# Redesigning a nanobody against a DUF2195 family protein

The target is a DUF2195 family protein from Enterobacteriaceae: MGNGCWILKYGCTVCTRNISEIPIYSSLRACVDIKPLKLRHVNNLLILNAEFTVKKNIQQCGCFYSFAHYVSVLLTQEPGEALTNPENHLQEGKFPLEKSRAQDLVISSESFWVKNKKLAVFIDCDWPGG

The starting nanobody, numbered sequentially rather than by an antibody scheme: QVQLAESGGGLVQPGGSLRLSCSASGGINSLIGMGWYRQAPGKQRELVASILGSGGDDTNYADSVKGRFTISRDNVEKRVYLEMNNLKPEDTAVYYCNAQSFRYQYWGQGTQVTVSS

In silico complex, binder last:
Amino acid sequence: MGNGCWILKYGCTVCTRNISEIPIYSSLRACVDIKPLKLRHVNNLLILNAEFTVKKNIQQCGCFYSFAHYVSVLLTQEPGEALTNPENHLQEGKFPLEKSRAQDLVISSESFWVKNKKLAVFIDCDWPGG
Amino acid sequence: QVQLAESGGGLVQPGGSLRLSCSASGGINSLIGMGWYRQAPGKQRELVASILGSGGDDTNYADSVKGRFTISRDNVEKRVYLEMNNLKPEDTAVYYCNAQSFRYQYWGQGTQVTVSS
Repeated sequence: MGNGCWILKYGCTVCTRNISEIPIYSSLRACVDIKPLKLRHVNNLLILNAEFTVKKNIQQCGCFYSFAHYVSVLLTQEPGEALTNPENHLQEGKFPLEKSRAQDLVISSESFWVKNKKLAVFIDCDWPGG
Repeated sequence: QVQLAESGGGLVQPGGSLRLSCSASGGINSLIGMGWYRQAPGKQRELVASILGSGGDDTNYADSVKGRFTISRDNVEKRVYLEMNNLKPEDTAVYYCNAQSFRYQYWGQGTQVTVSS
């Protein structure tokens, strides 16, 4: 795990991002422990790998399905306000969370564009209709 | 669908304290965030304090209330509280409970807080 900025060939600057610089907000923590494991750049993707340890069925935390839903958000303002503006949503996805698992969360499909941006991940139940 | 019920407002002298409470009901929903906003006459509604996430790790306060107000959340009961200490006349406003999902915000009806001699 490294932090820092350096200048690459051709005048580009790359800052490595610490995994702790992307907060994870979730409604599911009474049922699920969420531990970020790795932040990776793969081609144009920024990917956050996290371990989800299911202590209780997420339906006991109010979910209708046994699926989680995440959204990654550009923090243009306070996190709650940023979340409510759909223009700040970068990536969304759904994944089964019936049992403990590690899961890759795509945070951005334009990883170099977001390298100096403040980001967050929000994780909630998957809901009927969205 | 989500209904918010506020309580705890009222009239108090400068330097006094109040505790606001808000509960969410009306659906089987996880709420990613809860908080309090206020609106004084002739002013825009402003954030007072908020909590995001069921762990309560991310709290945010308006600068004007830091050190005087404390927000807390009970995610099992879907409640949020605002402990308001050392109240000042400029804290006079209607205080609104707010709850948040990914795409929607929900608002209570508001409770009046008046700080006056």

Every structure and binding effect here is computed, not measured.

## G to N at position 53, S to G at position 54

Do G to N at position 53 and S to G at position 54 make the complex less stable? No, it is predicted to become more stable, and this design becomes the incumbent.

In the starting CDR2 loop, S54 hydrogen bonds to the backbone of target S26 and R29. Now the pose shifts and N53 takes over those partners through its own backbone, while G54 only grazes the surface. Framework Y37 also gains a hydrogen bond to target E81. The loop may simply sit better this way, though neither change can take the credit alone.

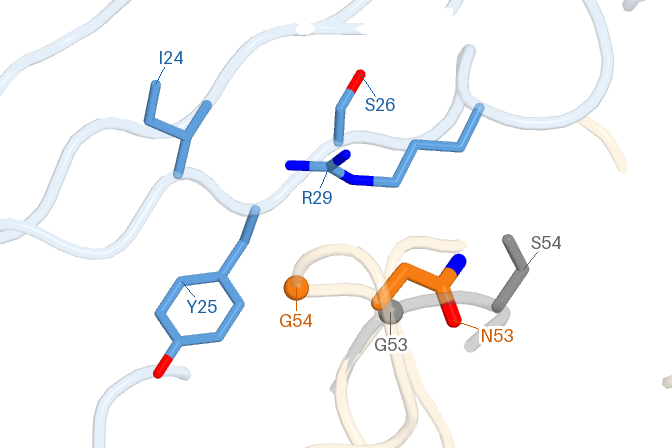
G to N at 53 and S to G at 54 near target Y25, S26 and R29, with old side chains gray, new ones orange and target residues blue. Only one of the repeated predictions is pictured each time, with dashes for its possible hydrogen bonds; the text follows the consensus of the predictions, so the two can differ.

## I to F at position 32, N to G at position 53, D to K at position 58

Is the design with I to F at 32, N to G at 53 and D to K at 58 a stronger binder than the incumbent? No, it is predicted to be far weaker.

All three positions touch one stretch of the target: I32 in CDR1 rests on its S26 and S27, while in CDR2, N53 bonds to its S26 and D58 to its Y25. The new design cannot be placed reliably, so the damage cannot be traced to one change.

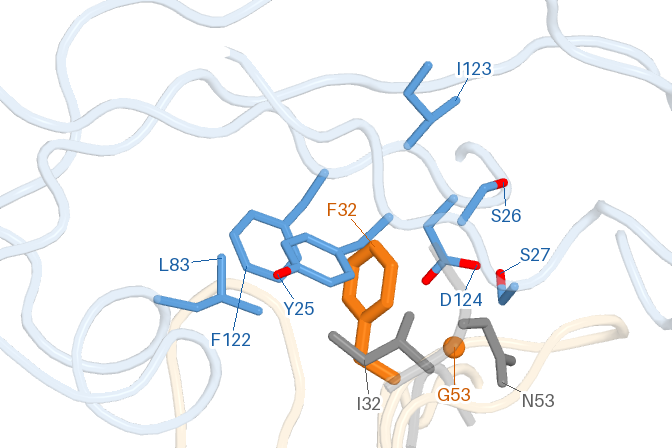
I to F at 32 and N to G at 53 near target S26, S27 and F122.

## N to L at position 29

Would N to L at position 29 compromise the binder's hold? Unlikely; the predicted hold stays about the same, and the incumbent is kept.

This CDR1 position loses its contact with target C61, but neighboring S30 gains hydrogen bonds to target S27 and D124. The two effects may cancel.

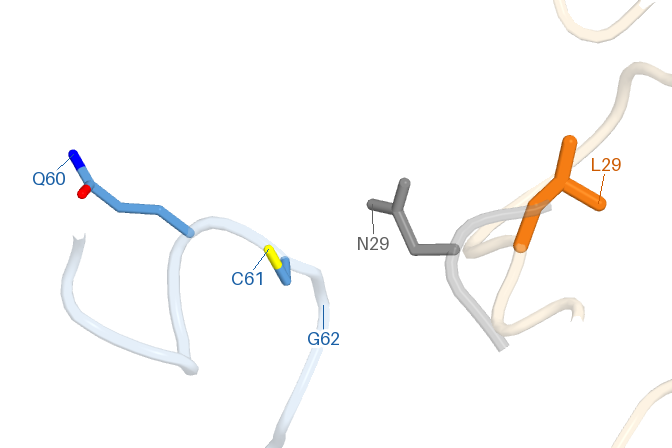
N to L at 29 near target Q60, C61 and G62.

## N to S at position 29

Does N to S at position 29 destabilize the association? No, computed stability is about the same, so N29 stays.

The shorter serine trades packing on target C61 for glancing contacts in the same area. In this incumbent, little seems to depend on position 29.

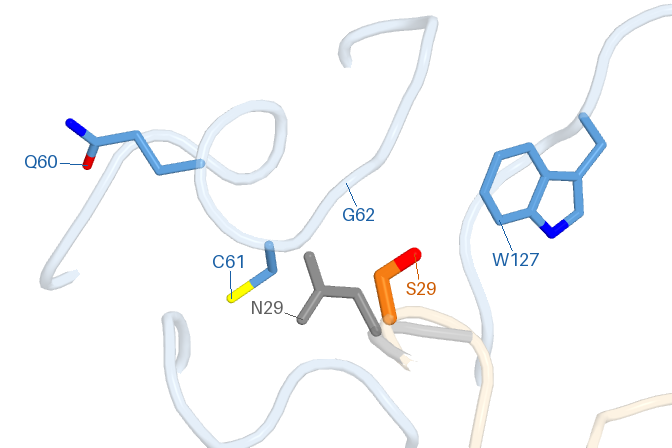
N to S at 29 near target C61, G62 and W127.

## L to T at position 52, F to M at position 102

Do L to T at position 52 and F to M at position 102 give a stronger binder? No, a much weaker one is predicted, and the pair is dropped.

In CDR2, L52 lies against target Y25 and P79, whereas the shorter, more polar threonine reaches only Y25. In CDR3, methionine covers much the same patch as phenylalanine. Hydrogen bonds from binder N53 to target R29 and from binder R103 to target G130 also disappear. This design alone cannot separate the two changes.

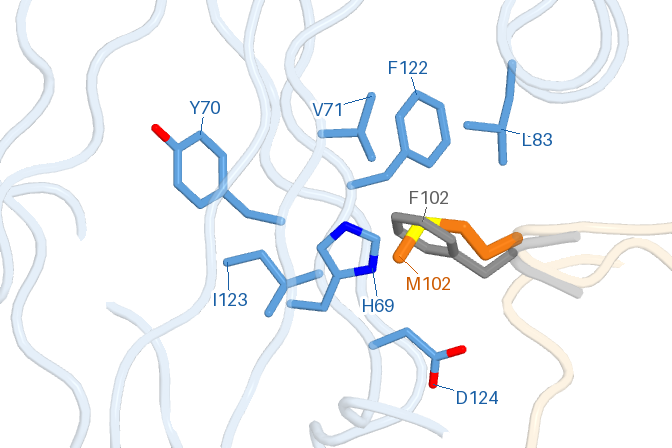
F to M at 102 near target H69, V71 and F122.

## S to N at position 30, G to I at position 54

Would S to N at position 30 and G to I at position 54 loosen the hold? Yes, the modelled hold weakens, and neither is kept.

Both positions gain packing, N30 on target W127 and I54 on target Y25. But N53 loses its hydrogen bond to target R29, and Q105 leaves target T84. A branched residue in place of flexible glycine may restrict CDR2, costing more than the new contacts return.

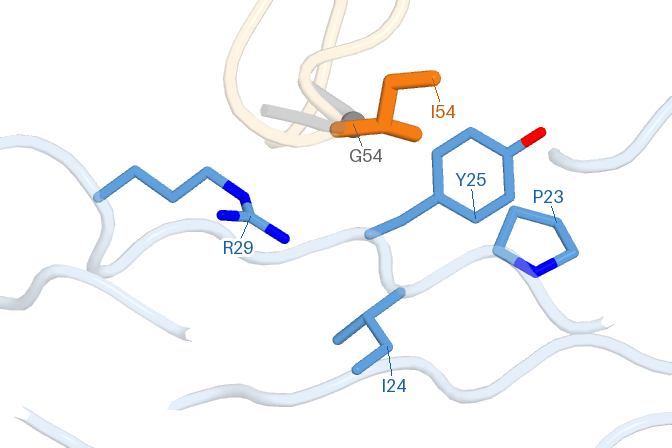
G to I at 54 near target I24, Y25 and R29.

## F to M at position 102

Does F to M at position 102 alone make the association less stable? No, predicted stability improves, and M102 joins the incumbent.

Methionine keeps the contacts with target H69, V71, F122 and D124 and gives up I123. The contacts do not explain the gain, though a flexible hydrophobic chain may fit this patch more comfortably than a rigid ring. The result also points to threonine at 52 as the problem in the earlier pair.

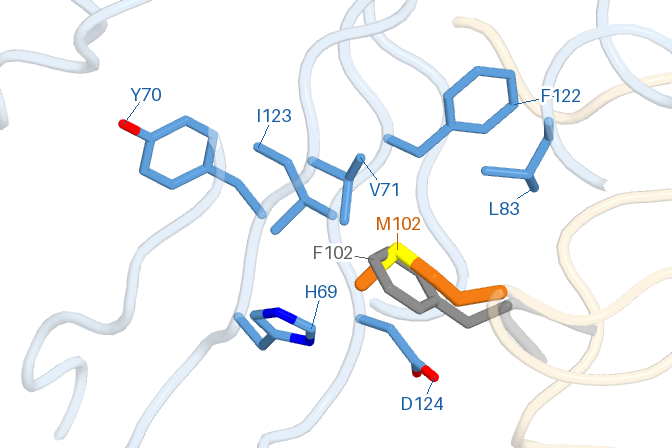
F to M at 102 near target H69, V71, F122 and D124.

## L to I at position 31, I to L at position 32, Q to N at position 100

Is the design with L to I at 31, I to L at 32 and Q to N at 100 a stronger binder? Yes, it is predicted to be stronger, and all three changes carry forward.

Position 31 still only brushes target S27, and L32 keeps isoleucine's partners, target S26, S27 and F122. In CDR3, the shorter N100 touches target T84 as well as G80. Elsewhere, L52 picks up target F122 and N29 picks up target G62. These changes preserve chemistry while adjusting shape, which suggests a closer overall fit.

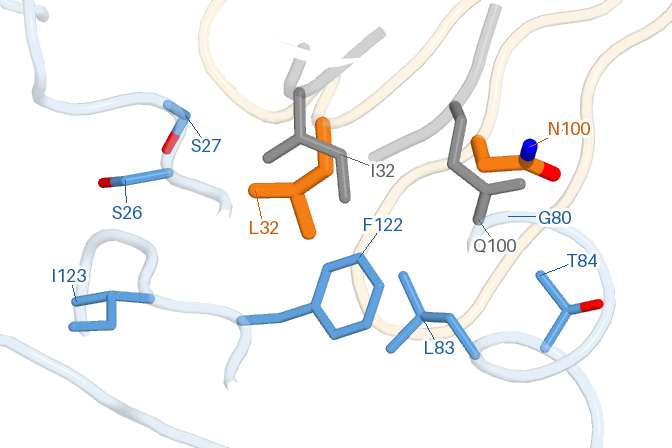
I to L at 32 and Q to N at 100 near target S26, G80, T84 and F122.

## N to S at position 29, L to F at position 32

Would N to S at position 29 and L to F at position 32 compromise the hold? Yes, the predicted loss is large, and the incumbent stands.

S29 exchanges packing on target C61, G62 and W127 for a hydrogen bond to the C61 backbone. F32 keeps leucine's partners and adds target L83, but L52 comes away from target F122 and S30 from target W127. The larger ring may displace its neighbors, although serine could contribute too.

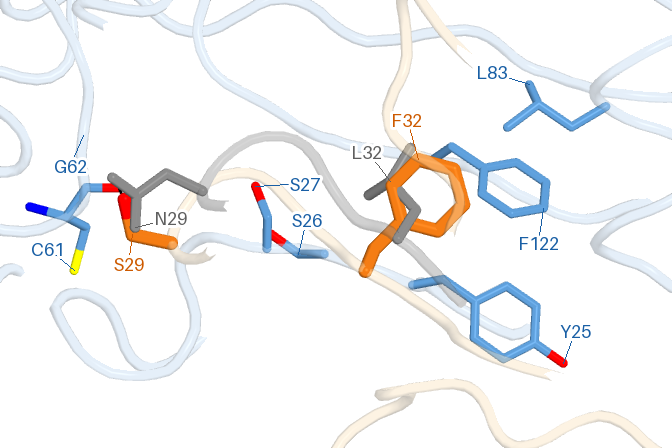
N to S at 29 and L to F at 32 near target S26, C61, L83 and F122.

## G to W at position 54, M to H at position 102

Do G to W at position 54 and M to H at position 102 destabilize the complex? Yes, severely in the prediction, so both are discarded.

No dependable pose emerges to explain why. Tryptophan may be too bulky for a loop position next to target Y25 and R29, and histidine brings a polar ring to where methionine meets the target's hydrophobic V71 and F122.

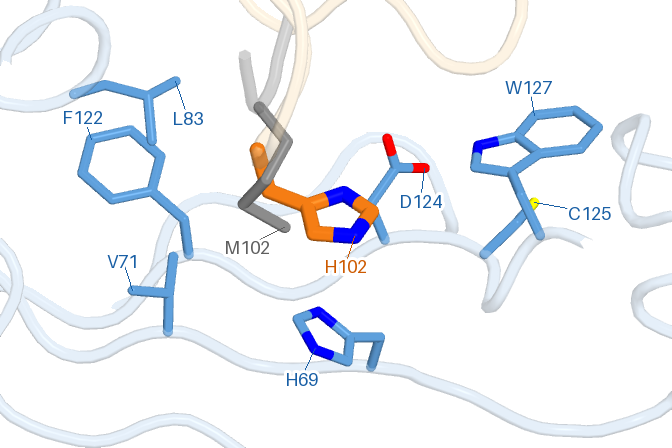
M to H at 102 near target H69, V71 and F122.

## N to S at position 29, D to R at position 58

Do N to S at position 29 and D to R at position 58 strengthen binding? No, it is expected to be far weaker, and the incumbent remains.

The new contacts are unknown because the placement is uncertain. In the incumbent, D58 both touches and hydrogen bonds to target Y25. Arginine is longer, oppositely charged and unable to accept that bond with its side chain, making it a plausible culprit. The packing of N29 is also at stake, however.

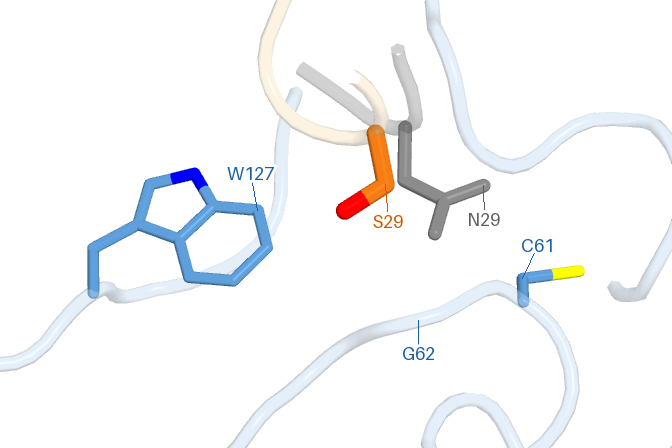
N to S at 29 near target C61, G62 and W127.

## L to F at position 32, D to E at position 58, N to Q at position 100

Would L to F at 32, D to E at 58 and N to Q at 100 weaken the grip? Yes, the computed grip is much weaker, and none is kept.

E58 preserves the bond to target Y25. F32 leaves target S27 and spreads onto Y25, I123 and D124, while Q100 loses target T84 and L52 loses target F122. Each replacement is larger than its predecessor, so crowding is a reasonable guess.

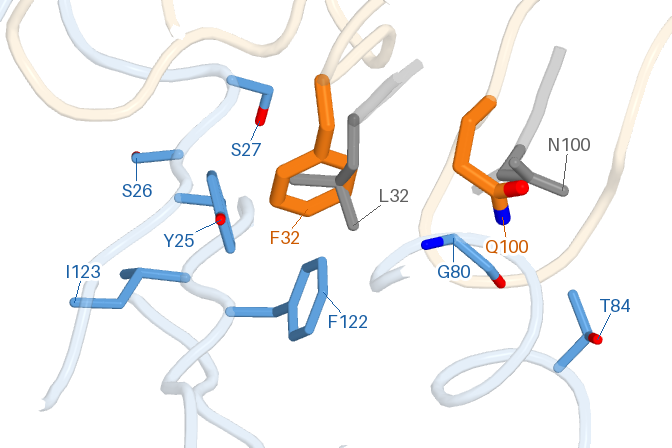
L to F at 32 and N to Q at 100 near target Y25, G80, T84 and F122.

## N to G at position 53, D to R at position 58, S to T at position 101

Do N to G at 53, D to R at 58 and S to T at 101 make the association less stable? Yes, it is predicted to be far less stable, and the design is set aside.

There is no trustworthy pose to inspect. S101 in CDR3 only skims target L83, so suspicion falls more on replacing N53 and D58, which tie CDR2 to target Y25, S26 and R29.

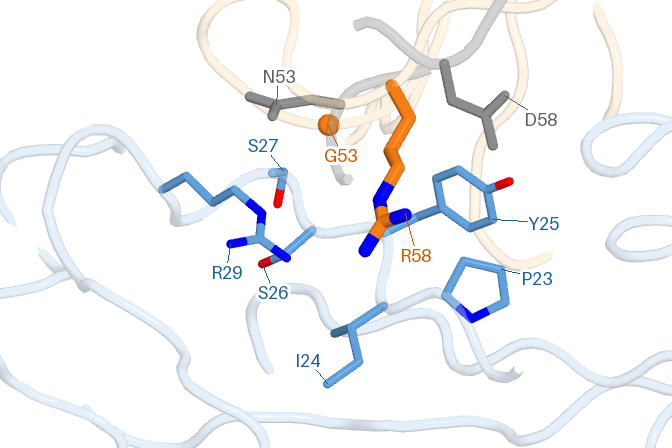
N to G at 53 and D to R at 58 near target Y25, S26 and R29.

## N to L at position 29, on the current incumbent

Does N to L at position 29 give a stronger binder in this setting? No, it is predicted to be weaker, and asparagine stays.

N29 now rests on target C61, G62 and W127, while leucine hardly reaches the first two. Binder S30 again gains its hydrogen bonds and I28 meets target G62, but N100 loses target T84. A once neutral change probably costs more because asparagine now has more to lose.

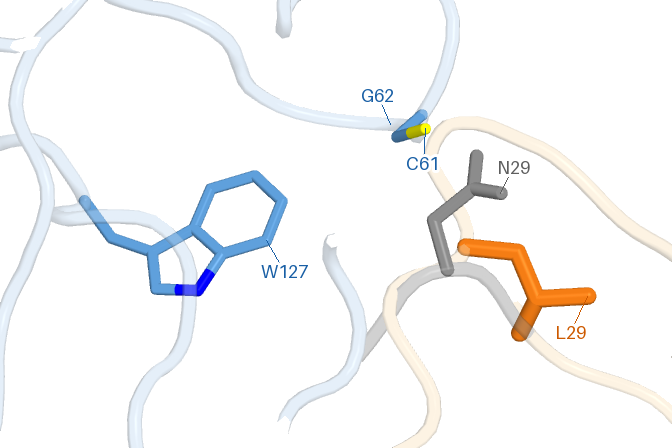
N to L at 29 near target C61, G62 and W127.

## N to S at position 29, L to T at position 52, S to T at position 101

Would N to S at 29, L to T at 52 and S to T at 101 compromise the hold? Yes, the predicted hold drops sharply, leaving the incumbent in place.

S29 bonds to the target's C61 backbone and still touches its W127, and T101 remains peripheral. T52 keeps target Y25 and P79 but misses F122. As before, threonine may be too short and polar to cover this hydrophobic surface.

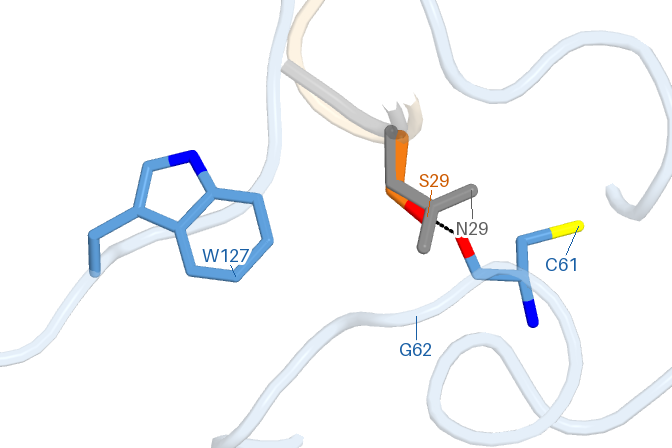
N to S at 29 near target C61, G62 and W127.

## I to H at position 31, L to M at position 52

Do I to H at position 31 and L to M at position 52 destabilize the association? Yes, modelled stability falls, and neither carries forward.

H31 makes only faint contact, and M52 keeps target Y25 and P79 but loses F122. CDR1 also sheds packing on target S27, G62 and W127, despite a new backbone hydrogen bond from M102 to target D124. Histidine may unsettle CDR1, or position 52 may need leucine's shape as well as its hydrophobicity.

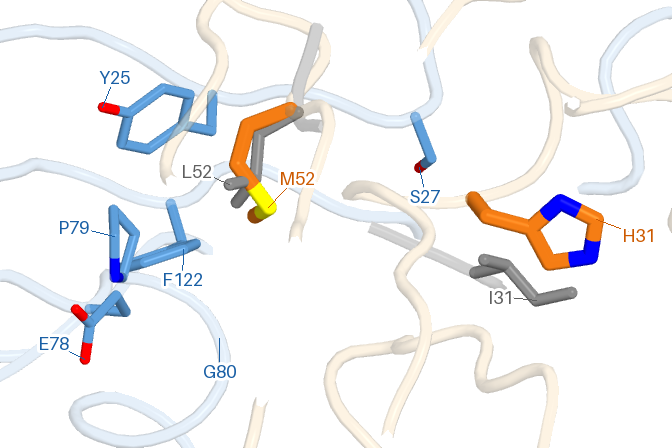
I to H at 31 and L to M at 52 near target Y25, S27, P79 and F122.

## L to F at position 32

Is the design with only L to F at position 32 a stronger binder? No, it is predicted to be far weaker, so leucine stays.

The ring gains target Y25, L83, I123 and D124 but loses S27, and N100 parts from target T84. Phenylalanine touches more of the target, yet is probably too large to let the binder seat well. This change could by itself account for the poor predictions for the earlier designs carrying F32.

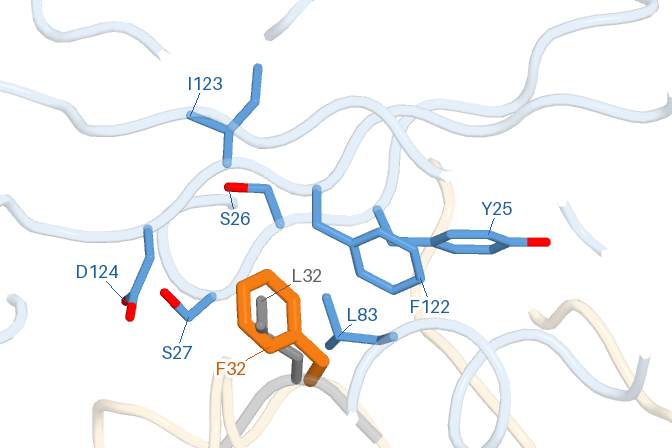
L to F at 32 near target Y25, S27, L83 and F122.

## N to Q at position 100

Would N to Q at position 100 loosen the hold? Yes, a weaker hold is predicted, and N100 is retained.

Glutamine carries the same amide one carbon farther out. It keeps target G80 but swaps T84 for L83, and binder L32 and L52 both lose target F122. This isolated reversal suggests that the shorter side chain helps the neighboring loops settle.

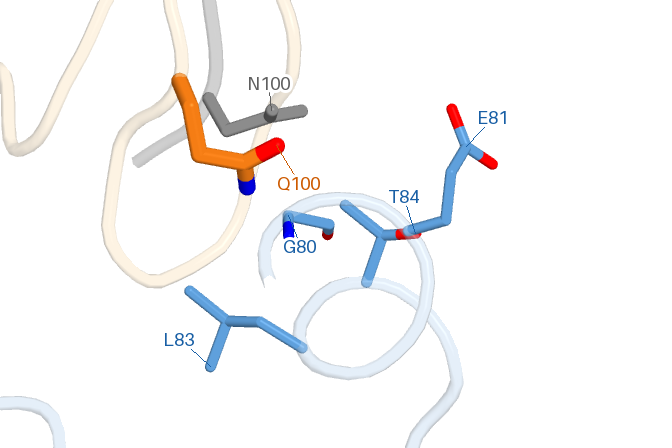
N to Q at 100 near target G80, L83 and T84.

## What this target wants from a binder

The best design overall carries I31, L32, N53, G54, N100 and M102, and is predicted to bind far better than the start, with a confidently modelled interface.

Its sequence is: QVQLAESGGGLVQPGGSLRLSCSASGGINSILGMGWYRQAPGKQRELVASILNGGGDDTNYADSVKGRFTISRDNVEKRVYLEMNNLKPEDTAVYYCNANSMRYQYWGQGTQVTVSS

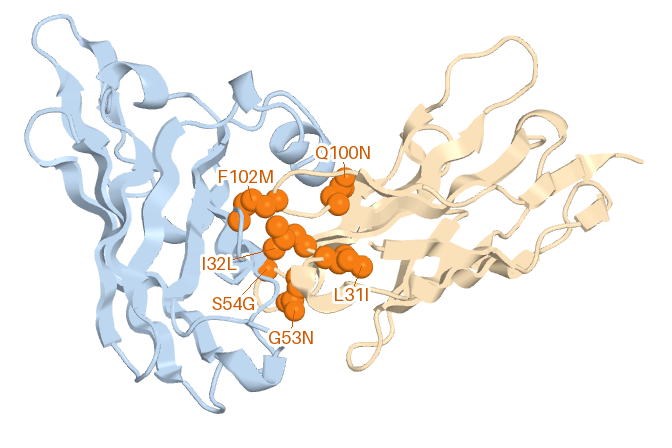
The whole final complex, with the target pale blue, the binder pale orange and side chains that differ from the start as orange spheres.

The predictions favor medium-sized, nonaromatic hydrophobic side chains around target F122, one from each binder loop: L32, L52 and M102. Single changes support leucine over phenylalanine at 32 and methionine over phenylalanine at 102. At 52, leucine spans target Y25, P79 and F122, and designs with threonine or methionine fare worse.

Around that core, they favor N53 bonding through its backbone to target S26 and R29, glycine at 54, D58 bonding to target Y25, and a short amide at 100 against target G80 and T84. The evidence for 53, 54 and 58 comes only from combined changes, so it is less certain. At the edges, binder N29 lies on target C61, G62 and W127, while binder Y37 and S50 hydrogen bond to target E81 and E78, respectively.

The predictions argue most clearly against phenylalanine at 32, threonine at 52 and glutamine at 100, and more tentatively against bulk at 54, positive charge at 58 and histidine at 102. On this surface, they favor side chains that fit alongside their neighbors over larger ones that merely touch more of the target.